Changes to a nanobody against a DUF433 domain protein

The target was a DUF433 domain-containing protein from the Terrabacteria group of bacteria; DUF stands for "domain of unknown function". The binder was a nanobody, a single antibody domain that contacts its target mainly through three variable loops, CDR1, CDR2 and CDR3. Its residues are numbered straight along the chain shown, not by an antibody scheme.

Target sequence: MALTVAPERVPLEPDAHGALRVAGTRIPLDTVIAAFNQGASPEEIALSYPSLELADIYAIIAYYLRHRPTVDAYLEAQDRLAQEARERYGVNETSRQIRERLLARRLAD

The modelled site combined helices and loops. One part ran from R26 through the helix bearing D30, A34 and Q38 to S48 and Y49. The other comprised L75, D79, Q83 and R86, followed by the stretch from V91 to R99. The surface therefore offered small nonpolar patches, the acidic residues D30 and D79, and several arginines.

Starting nanobody: EVQLVESGGGLVQAGESLRLSCAASGSGSFYDEMGWYRQPPGKQREGVAAISAFGSTSYAESVKGRFAISKANAKNTVYLQMNSLRPEDTAVYYCKVVRYDGDYWGQGTQVTVSS

This is the structural model for those sequences.
Amino acid sequence: MALTVAPERVPLEPDAHGALRVAGTRIPLDTVIAAFNQGASPEEIALSYPSLELADIYAIIAYYLRHRPTVDAYLEAQDRLAQEARERYGVNETSRQIRERLLARRLAD
Amino acid sequence: EVQLVESGGGLVQAGESLRLSCAASGSGSFYDEMGWYRQPPGKQREGVAAISAFGSTSYAESVKGRFAISKANAKNTVYLQMNSLRPEDTAVYYCKVVRYDGDYWGQGTQVTVSS
Repeated sequence: MALTVAPERVPLEPDAHGALRVAGTRIPLDTVIAAFNQGASPEEIALSYPSLELADIYAIIAYYLRHRPTVDAYLEAQDRLAQEARERYGVNETSRQIRERLLARRLAD
Repeated sequence: EVQLVESGGGLVQAGESLRLSCAASGSGSFYDEMGWYRQPPGKQREGVAAISAFGSTSYAESVKGRFAISKANAKNTVYLQMNSLRPEDTAVYYCKVVRYDGDYWGQGTQVTVSS
């Protein structure tokens, strides 16, 4: 009896503002990759973010390892937006709040 | 849940240094954006420093060049190095972590700078 191997989709979905989240959760791709790059195992990430499925974490990290330049560019762009807004508006706002303001401006245009 | 405990506050003279620590406990580790805030006597709480999940730092203009935020992820700890302290730096200092489900705050640590 042979095992049939079907392709699996990487569990990432854009939110209403175009930012990537882990499918079925509110957790951004940013969070998973930041934890991984700081040395967290997939199991440690799952403990930190209980809404994440372990298989999804492994799939996302595997995708990241195969597509580092593209994913790093996406993450750097997200981080620059947050940094620029803190420099302009002060350090009172979080990255989430800043992203929401900037995306709301784009939609108003 | 993330619980945050600040330490390292105290009474110092102007020109001296202090290092604040914020240790996390509970489930998970500090992989999220973190910041330090302060509330001077009789004033609103204000942002002091932030460090992104990827290590980018930002500072309030009043502390640039004097304060430095850093993380030690293996210890689940964020630090605020405060150099060249001034009386106007007197405040209760709070650490904050920003997570997908909301912000988590510590209870605060008092810093008093005498002239």

In the starting model, CDR1 lay near Q38, S48, Y49 and R86, CDR2 near D30, L75 and D79, and CDR3 near I27, Y49, T94 and R96. Structures and outcomes alike came from a structure prediction model, and no experiment has confirmed any of them. Each design below altered the parent sequence, meaning the best design up to that point.

1. When S29T was introduced into the parent sequence, predicted binding to the target held steady, so the parent was kept. Binder residue 29 sits in CDR1, where the backbone of S29 hydrogen-bonded to target S48. T29 kept that bond, and nearby S27 gained a side-chain hydrogen bond to the backbone of target L47. Since the contact at position 29 came from the backbone, a similar small polar side chain probably had little to change.

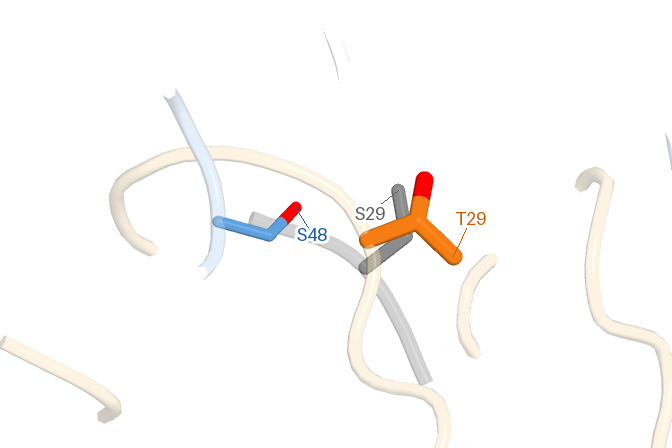
Close-up of S29T beside target S48, with the old side chain in gray, the new one in orange and the target residue in blue. The close-ups each come from a single predicted structure, whose polar contacts are dashed; the description keeps to bonds found in a majority of the models.

2. On the matter of V98Y, in CDR3, binding was predicted to be essentially unaffected, and the parent sequence stayed as it was. V98 had packed against target T94 and R96; Y98 kept only T94. The binder's D103 also lost its salt bridge with R96, while Y31, Y37 and S58 gained contacts with target Y49, N92 and R86 respectively. These gains may have offset the losses.

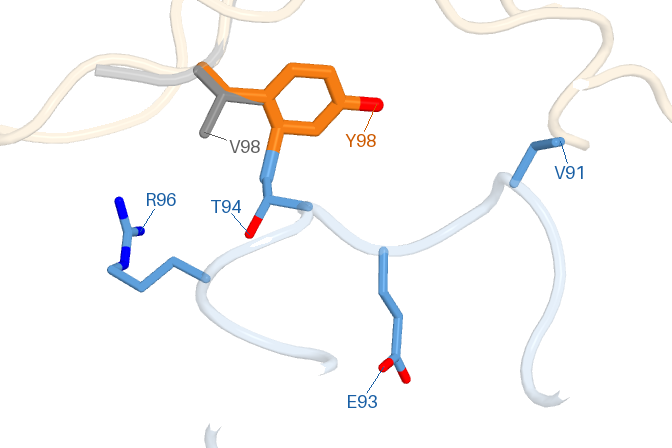
Close-up of V98Y with target residues V91, E93, T94 and R96.

3. The D32R variant, modelled with the target, was seemingly a much weaker binder, and it was set aside. D32, in CDR1, had hydrogen-bonded to target Y49 and packed against it. With R32 the model gave no trustworthy placement, so there were no new contacts to interpret. The long, positively charged arginine may simply have been a poor fit here.

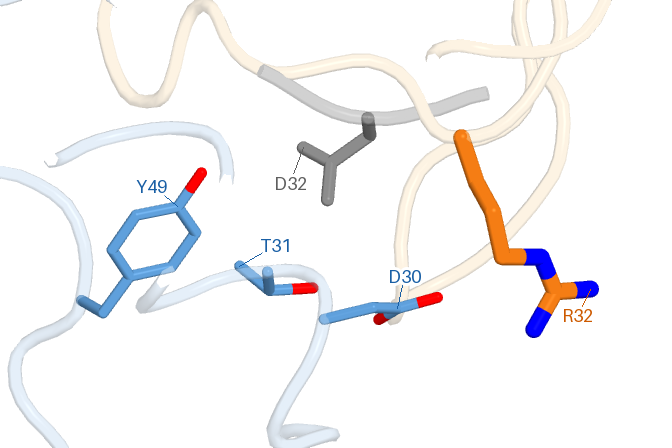
Close-up of D32R with target residues D30, T31 and Y49.

4. Judged against the parent sequence, the D32L variant's predicted hold on the target was firmer, and this design became the new parent. The contacts of D32 with target Y49 disappeared, and L32 packed against T31 instead. Around it, the binder's F30 gained packing on A35 and A40, and the backbone of S56 gained a hydrogen bond to D79. In exchange, S29 lost its bond to S48 and Y31 its packing on A35 and A40. An uncharged, nonpolar side chain may suit this spot better than a charged one.

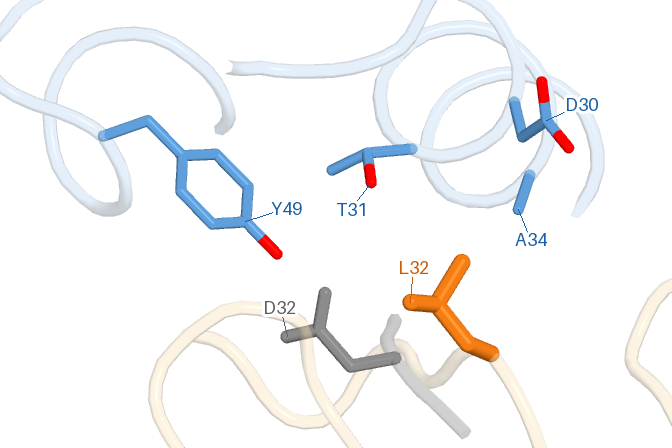
Close-up of D32L with target residues D30, T31, A34 and Y49.

5. When T57Y was introduced into the parent sequence, predicted binding stayed about level, and the substitution was not carried forward. T57, in CDR2, met the target through a backbone hydrogen bond to Q83, and Y57 made the same bond. The much larger aromatic side chain added no recorded contact, which may be why it made little difference.

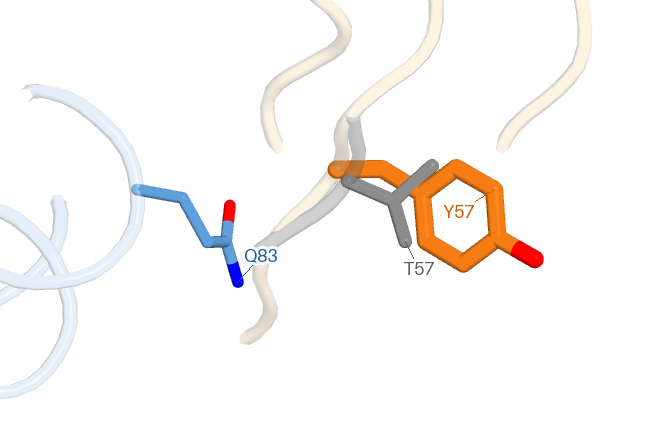
Close-up of T57Y beside target Q83.

6. On the matter of G28L, in CDR1, binding was predicted to suffer, and the parent sequence was retained. G28 had only grazed target S48, and L28 made no steady contact at all. Elsewhere, the binder's L32 gained packing on D30. The contacts lost were too few to explain the decline, though a bulky nonpolar side chain may have been awkward next to a polar serine.

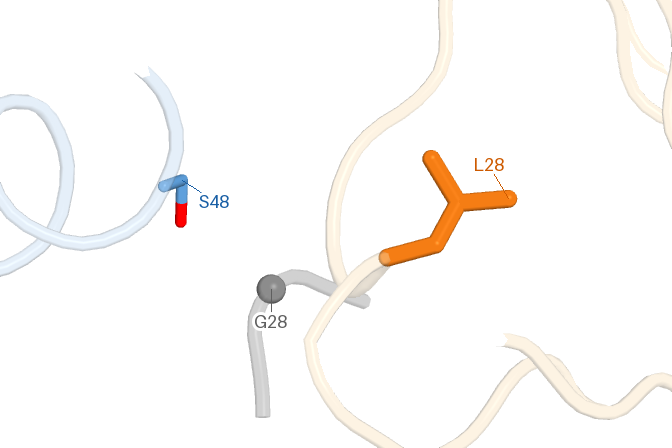
Close-up of G28L beside target S48.

7. The F54L variant, modelled with the target, was seemingly a weaker binder, and F54 was kept. This CDR2 phenylalanine packed against target D30, A34, L75 and D79. L54 kept L75 and D79 and reached E76, but lost D30 and A34. The binder's S56 also lost its backbone bond to D79 and its contacts with Q83 and R86. Leucine is smaller and has no aromatic ring, so it probably covered this patch less well.

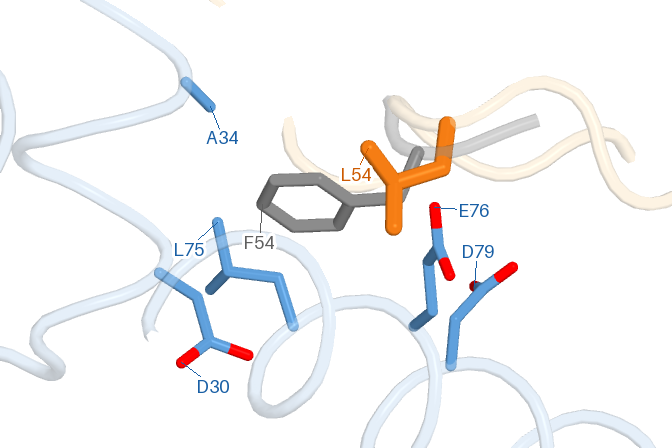
Close-up of F54L with target residues D30, A34, L75, E76 and D79.

8. Judged against the parent sequence, the S52N variant's predicted hold on the target was far looser, and it was rejected. S52, in CDR2, hydrogen-bonded to target D79. For N52 the model offered no dependable arrangement, so the contacts cannot account for the drop. Asparagine is also polar and uncharged, so its larger size is the likelier problem.

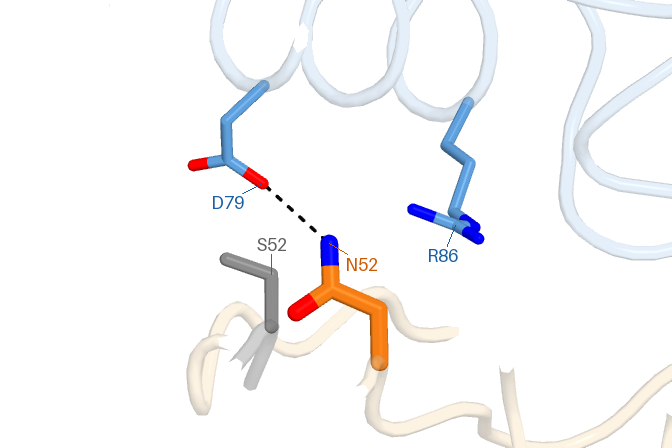
Close-up of S52N with target residues D79 and R86.

9. When G55V was introduced into the parent sequence, predicted binding neither rose nor fell noticeably, and the parent went forward unchanged. G55, in CDR2, had made only slight contact with target D79. V55 formed a backbone hydrogen bond to D79, but its nonpolar side chain made no recorded contact, and the added bond brought no predicted gain.

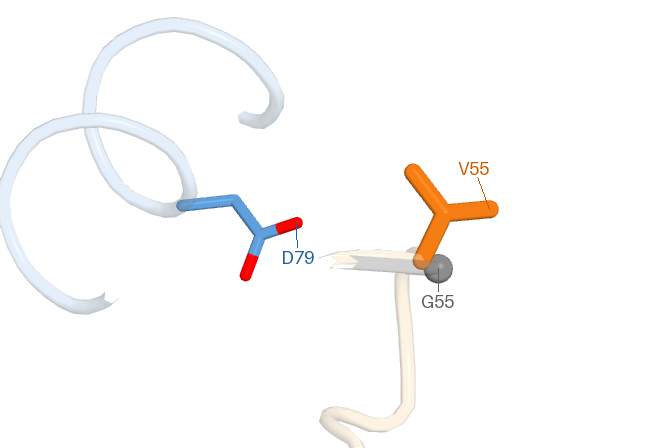
Close-up of G55V beside target D79.

10. On the matter of Y31F and Y100F, made together in CDR1 and CDR3, binding was predicted to improve, and both substitutions entered the parent sequence. F31 kept the backbone hydrogen bond to target Q38 but not the packing on it. F100 lost the side-chain hydrogen bond from Y100 to the backbone of R26, kept its packing on I27, P28 and Y49, and gained a backbone bond to R96. Losing two polar hydroxyls may have suited these positions, but the pair does not show which substitution mattered.

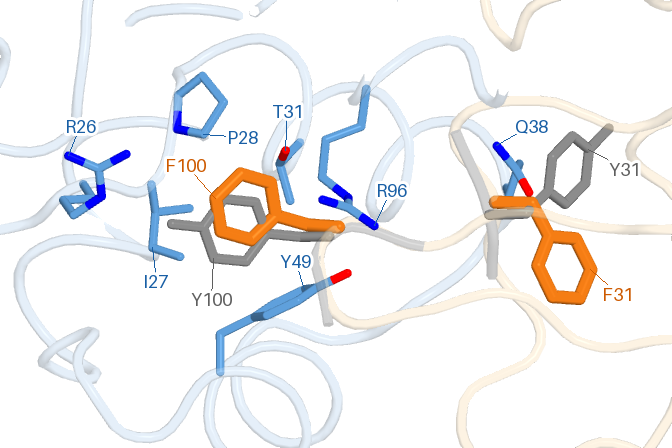
Close-up of Y31F and Y100F with target residues R26, I27, P28, T31, Q38, Y49 and R96.

11. The variant carrying S58A in CDR2 and D103E in CDR3, modelled with the target, was seemingly no different as a binder, and neither substitution was kept. A58 lost the hydrogen bond to target R86 but still packed against it. D103 had only brushed T94 in this parent, and E103 made no steady contact. With so little contact at stake, a flat result was plausible, although opposing effects could have cancelled.

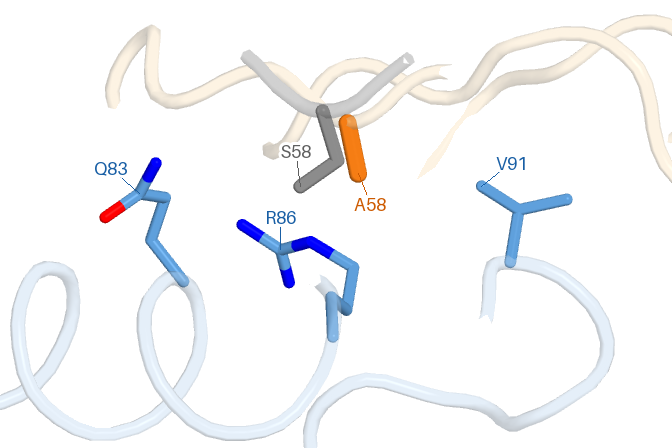
Close-up of S58A with target residues Q83, R86 and V91.

12. Judged against the parent sequence, the S56G variant's predicted hold on the target was looser, and S56 was retained. In CDR2, S56 bonded to target D79 through both backbone and side chain, hydrogen-bonded to R86 and packed against Q83. G56 kept only the backbone bond to D79. Glycine has no side chain to make the other contacts, which probably explains the decline.

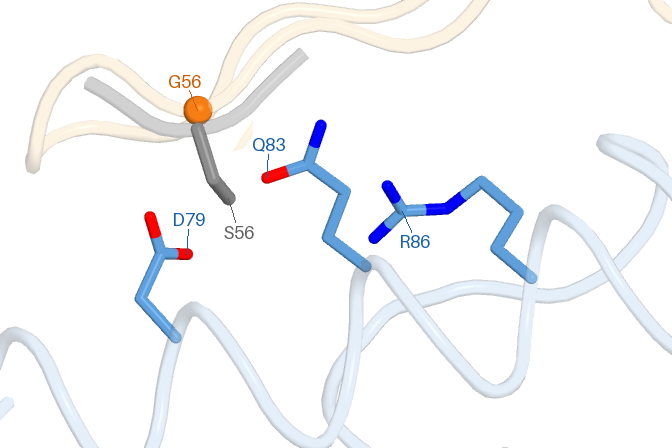
Close-up of S56G with target residues D79, Q83 and R86.

13. When K96Y was introduced into the parent sequence, predicted binding to the target improved, and the substitution was carried forward. K96, in CDR3, had only skimmed target T94, whereas Y96 packed against it. The binder's D103 gained a hydrogen bond to T94 and packing on it, and the hydrogen bond from Y37 moved from the backbone of V91 to that of N92. Bonds from E33 to S95 and from S56 to R86 were lost. Tyrosine's broad aromatic ring may simply have offered more surface to T94.

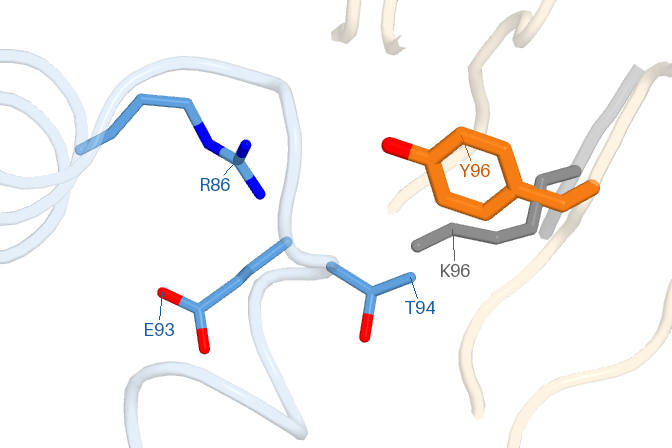
Close-up of K96Y with target residues R86, E93 and T94.

14. On the matter of F54I and D103E, made together, binding was predicted to suffer badly, and the parent sequence stood. I54 lost the packing of F54 on target D30, A34 and L75, keeping D79 and adding E76. E103 kept its contacts with T94 but lost the salt bridge and packing that D103 had made with R96. F31 and S56 also lost backbone bonds, to Q38 and D79. The poorer cover at position 54 probably contributed, but the pair cannot apportion the loss.

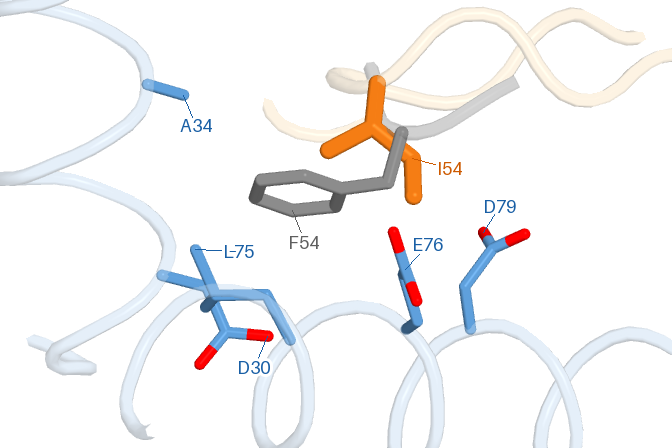
Close-up of F54I with target residues D30, A34, L75, E76 and D79.

15. The variant carrying S56E in CDR2 and F100I in CDR3, modelled with the target, was seemingly a far weaker binder, and both substitutions were dropped. In the parent, S56 bonded to target D79 and packed on Q83, while F100 packed against I27, P28, Y49 and R99. The model settled on no credible pose for either new side chain. Placing a negative glutamate near the negative D79 may have caused repulsion, though the share due to F100I is unknown.

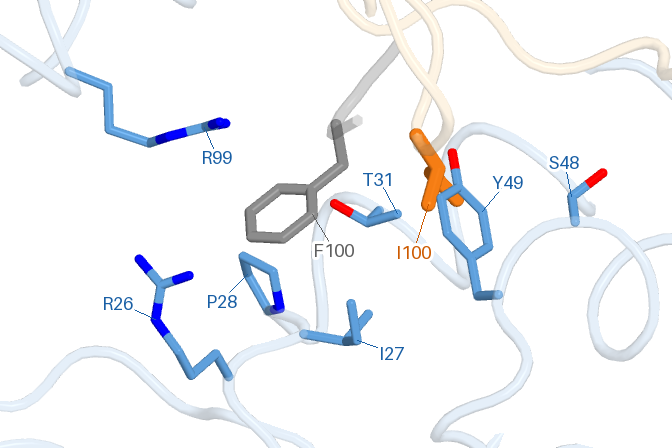
Close-up of F100I, laid onto the earlier design's pose, with target residues R26, I27, P28, T31, S48, Y49 and R99.

16. Judged against the parent sequence, the F54M variant's predicted hold on the target was much looser, and F54 stayed. M54 still packed against target L75 and D79 but lost D30 and A34. Elsewhere, F31 lost its backbone bond to Q38, and L32 exchanged T31 for P28. Methionine is nonpolar but not aromatic, so the ring of F54 may be what this patch favored.

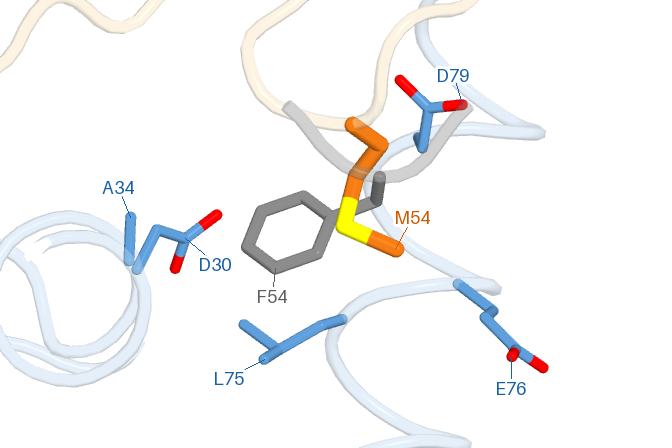
Close-up of F54M with target residues D30, A34, L75, E76 and D79.

17. When S58T in CDR2 and G102R in CDR3 were introduced together into the parent sequence, predicted binding was much the same, and neither was adopted. T58 kept the hydrogen bond to target Q83 and the packing on R86, and added packing on V91. R102, like G102, scarcely met R96. Y96 also gained a hydrogen bond to R86. Because the existing contacts at both positions survived, a level result was unsurprising.

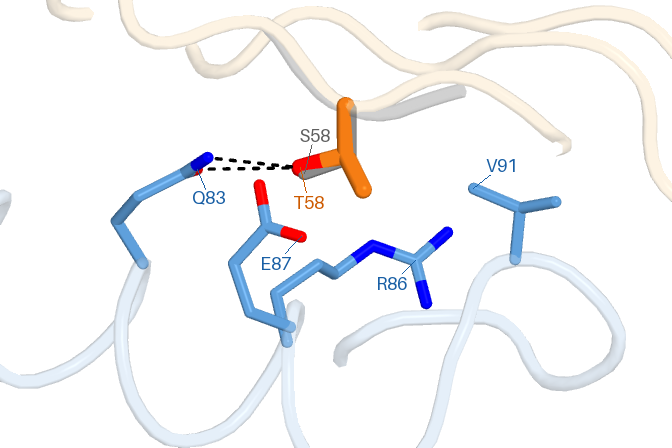
Close-up of S58T with target residues Q83, R86, E87 and V91.

18. On the matter of F100N, in CDR3, binding was predicted to suffer, and F100 was kept. N100 hydrogen-bonded to the backbone of target S48 and still packed on Y49, but it lost I27, P28 and R99. S58 also lost its packing on R86, while Y96 gained a hydrogen bond there. Small, polar asparagine probably could not replace the nonpolar cover of phenylalanine.

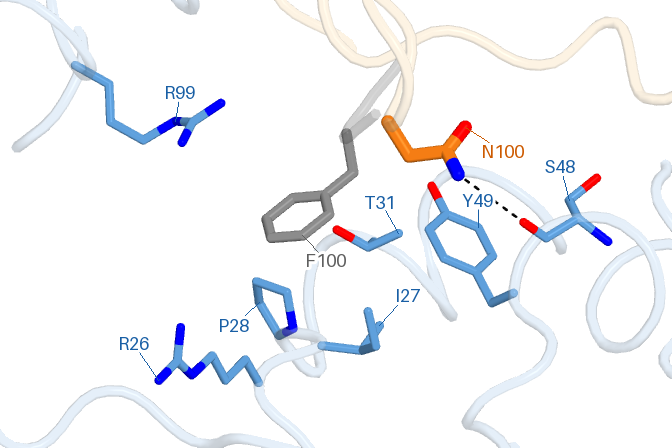
Close-up of F100N with target residues R26, I27, P28, T31, S48, Y49 and R99.

The best design overall was therefore the parent sequence left after K96Y, which combined D32L, Y31F, Y100F and K96Y. It was predicted to bind far better than the starting nanobody.

Final nanobody: EVQLVESGGGLVQAGESLRLSCAASGSGSFFLEMGWYRQPPGKQREGVAAISAFGSTSYAESVKGRFAISKANAKNTVYLQMNSLRPEDTAVYYCYVVRFDGDYWGQGTQVTVSS

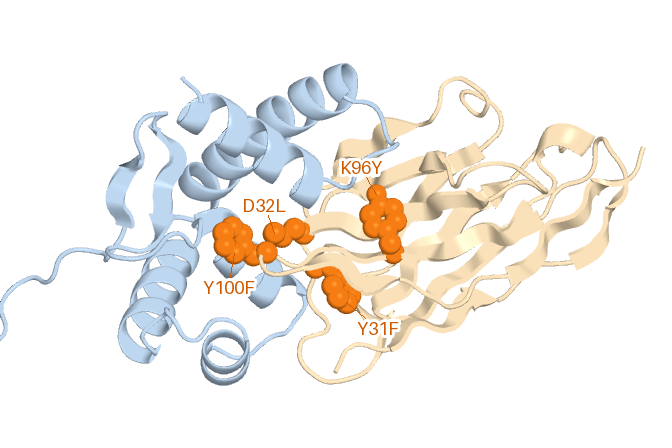
The whole final complex, with the target in pale blue, the binder in pale orange and the side chains that differ from the start shown as orange spheres.

What did this target want from a binder? The predictions most clearly favored phenylalanine at position 54, packed against target D30, A34, L75 and D79. Leucine and methionine each did worse there on their own, and isoleucine did worse alongside D103E. Position 100 also favored a large aromatic residue against I27, P28 and Y49: asparagine weakened the prediction, while isoleucine was tested only together with S56E.

Near D79, the predictions favored small polar side chains. Serine at 52 outdid asparagine, and serine at 56 outdid glycine; glutamate at 56 failed only as part of a pair, so the case against a negative charge there is suggestive. In CDR1, leucine at 32 was preferred to aspartate, and arginine was much worse, while glycine at 28 was preferred to leucine. In CDR3, tyrosine at 96 was preferred to lysine, adding cover over T94.

Acidic E33 and D103 formed salt bridges with target R86 and R96 in the final model. These look worth keeping, but E33 was never varied and D103 was changed only alongside other residues. Positions 29, 55, 57 and 98 tolerated the single substitutions tried, which makes them less promising places to seek large gains. The predictions thus favor protecting the aromatic cover at 54 and 100, keeping the residues facing D79 small and polar, and avoiding arginine at 32 and added bulk at 28 or 52.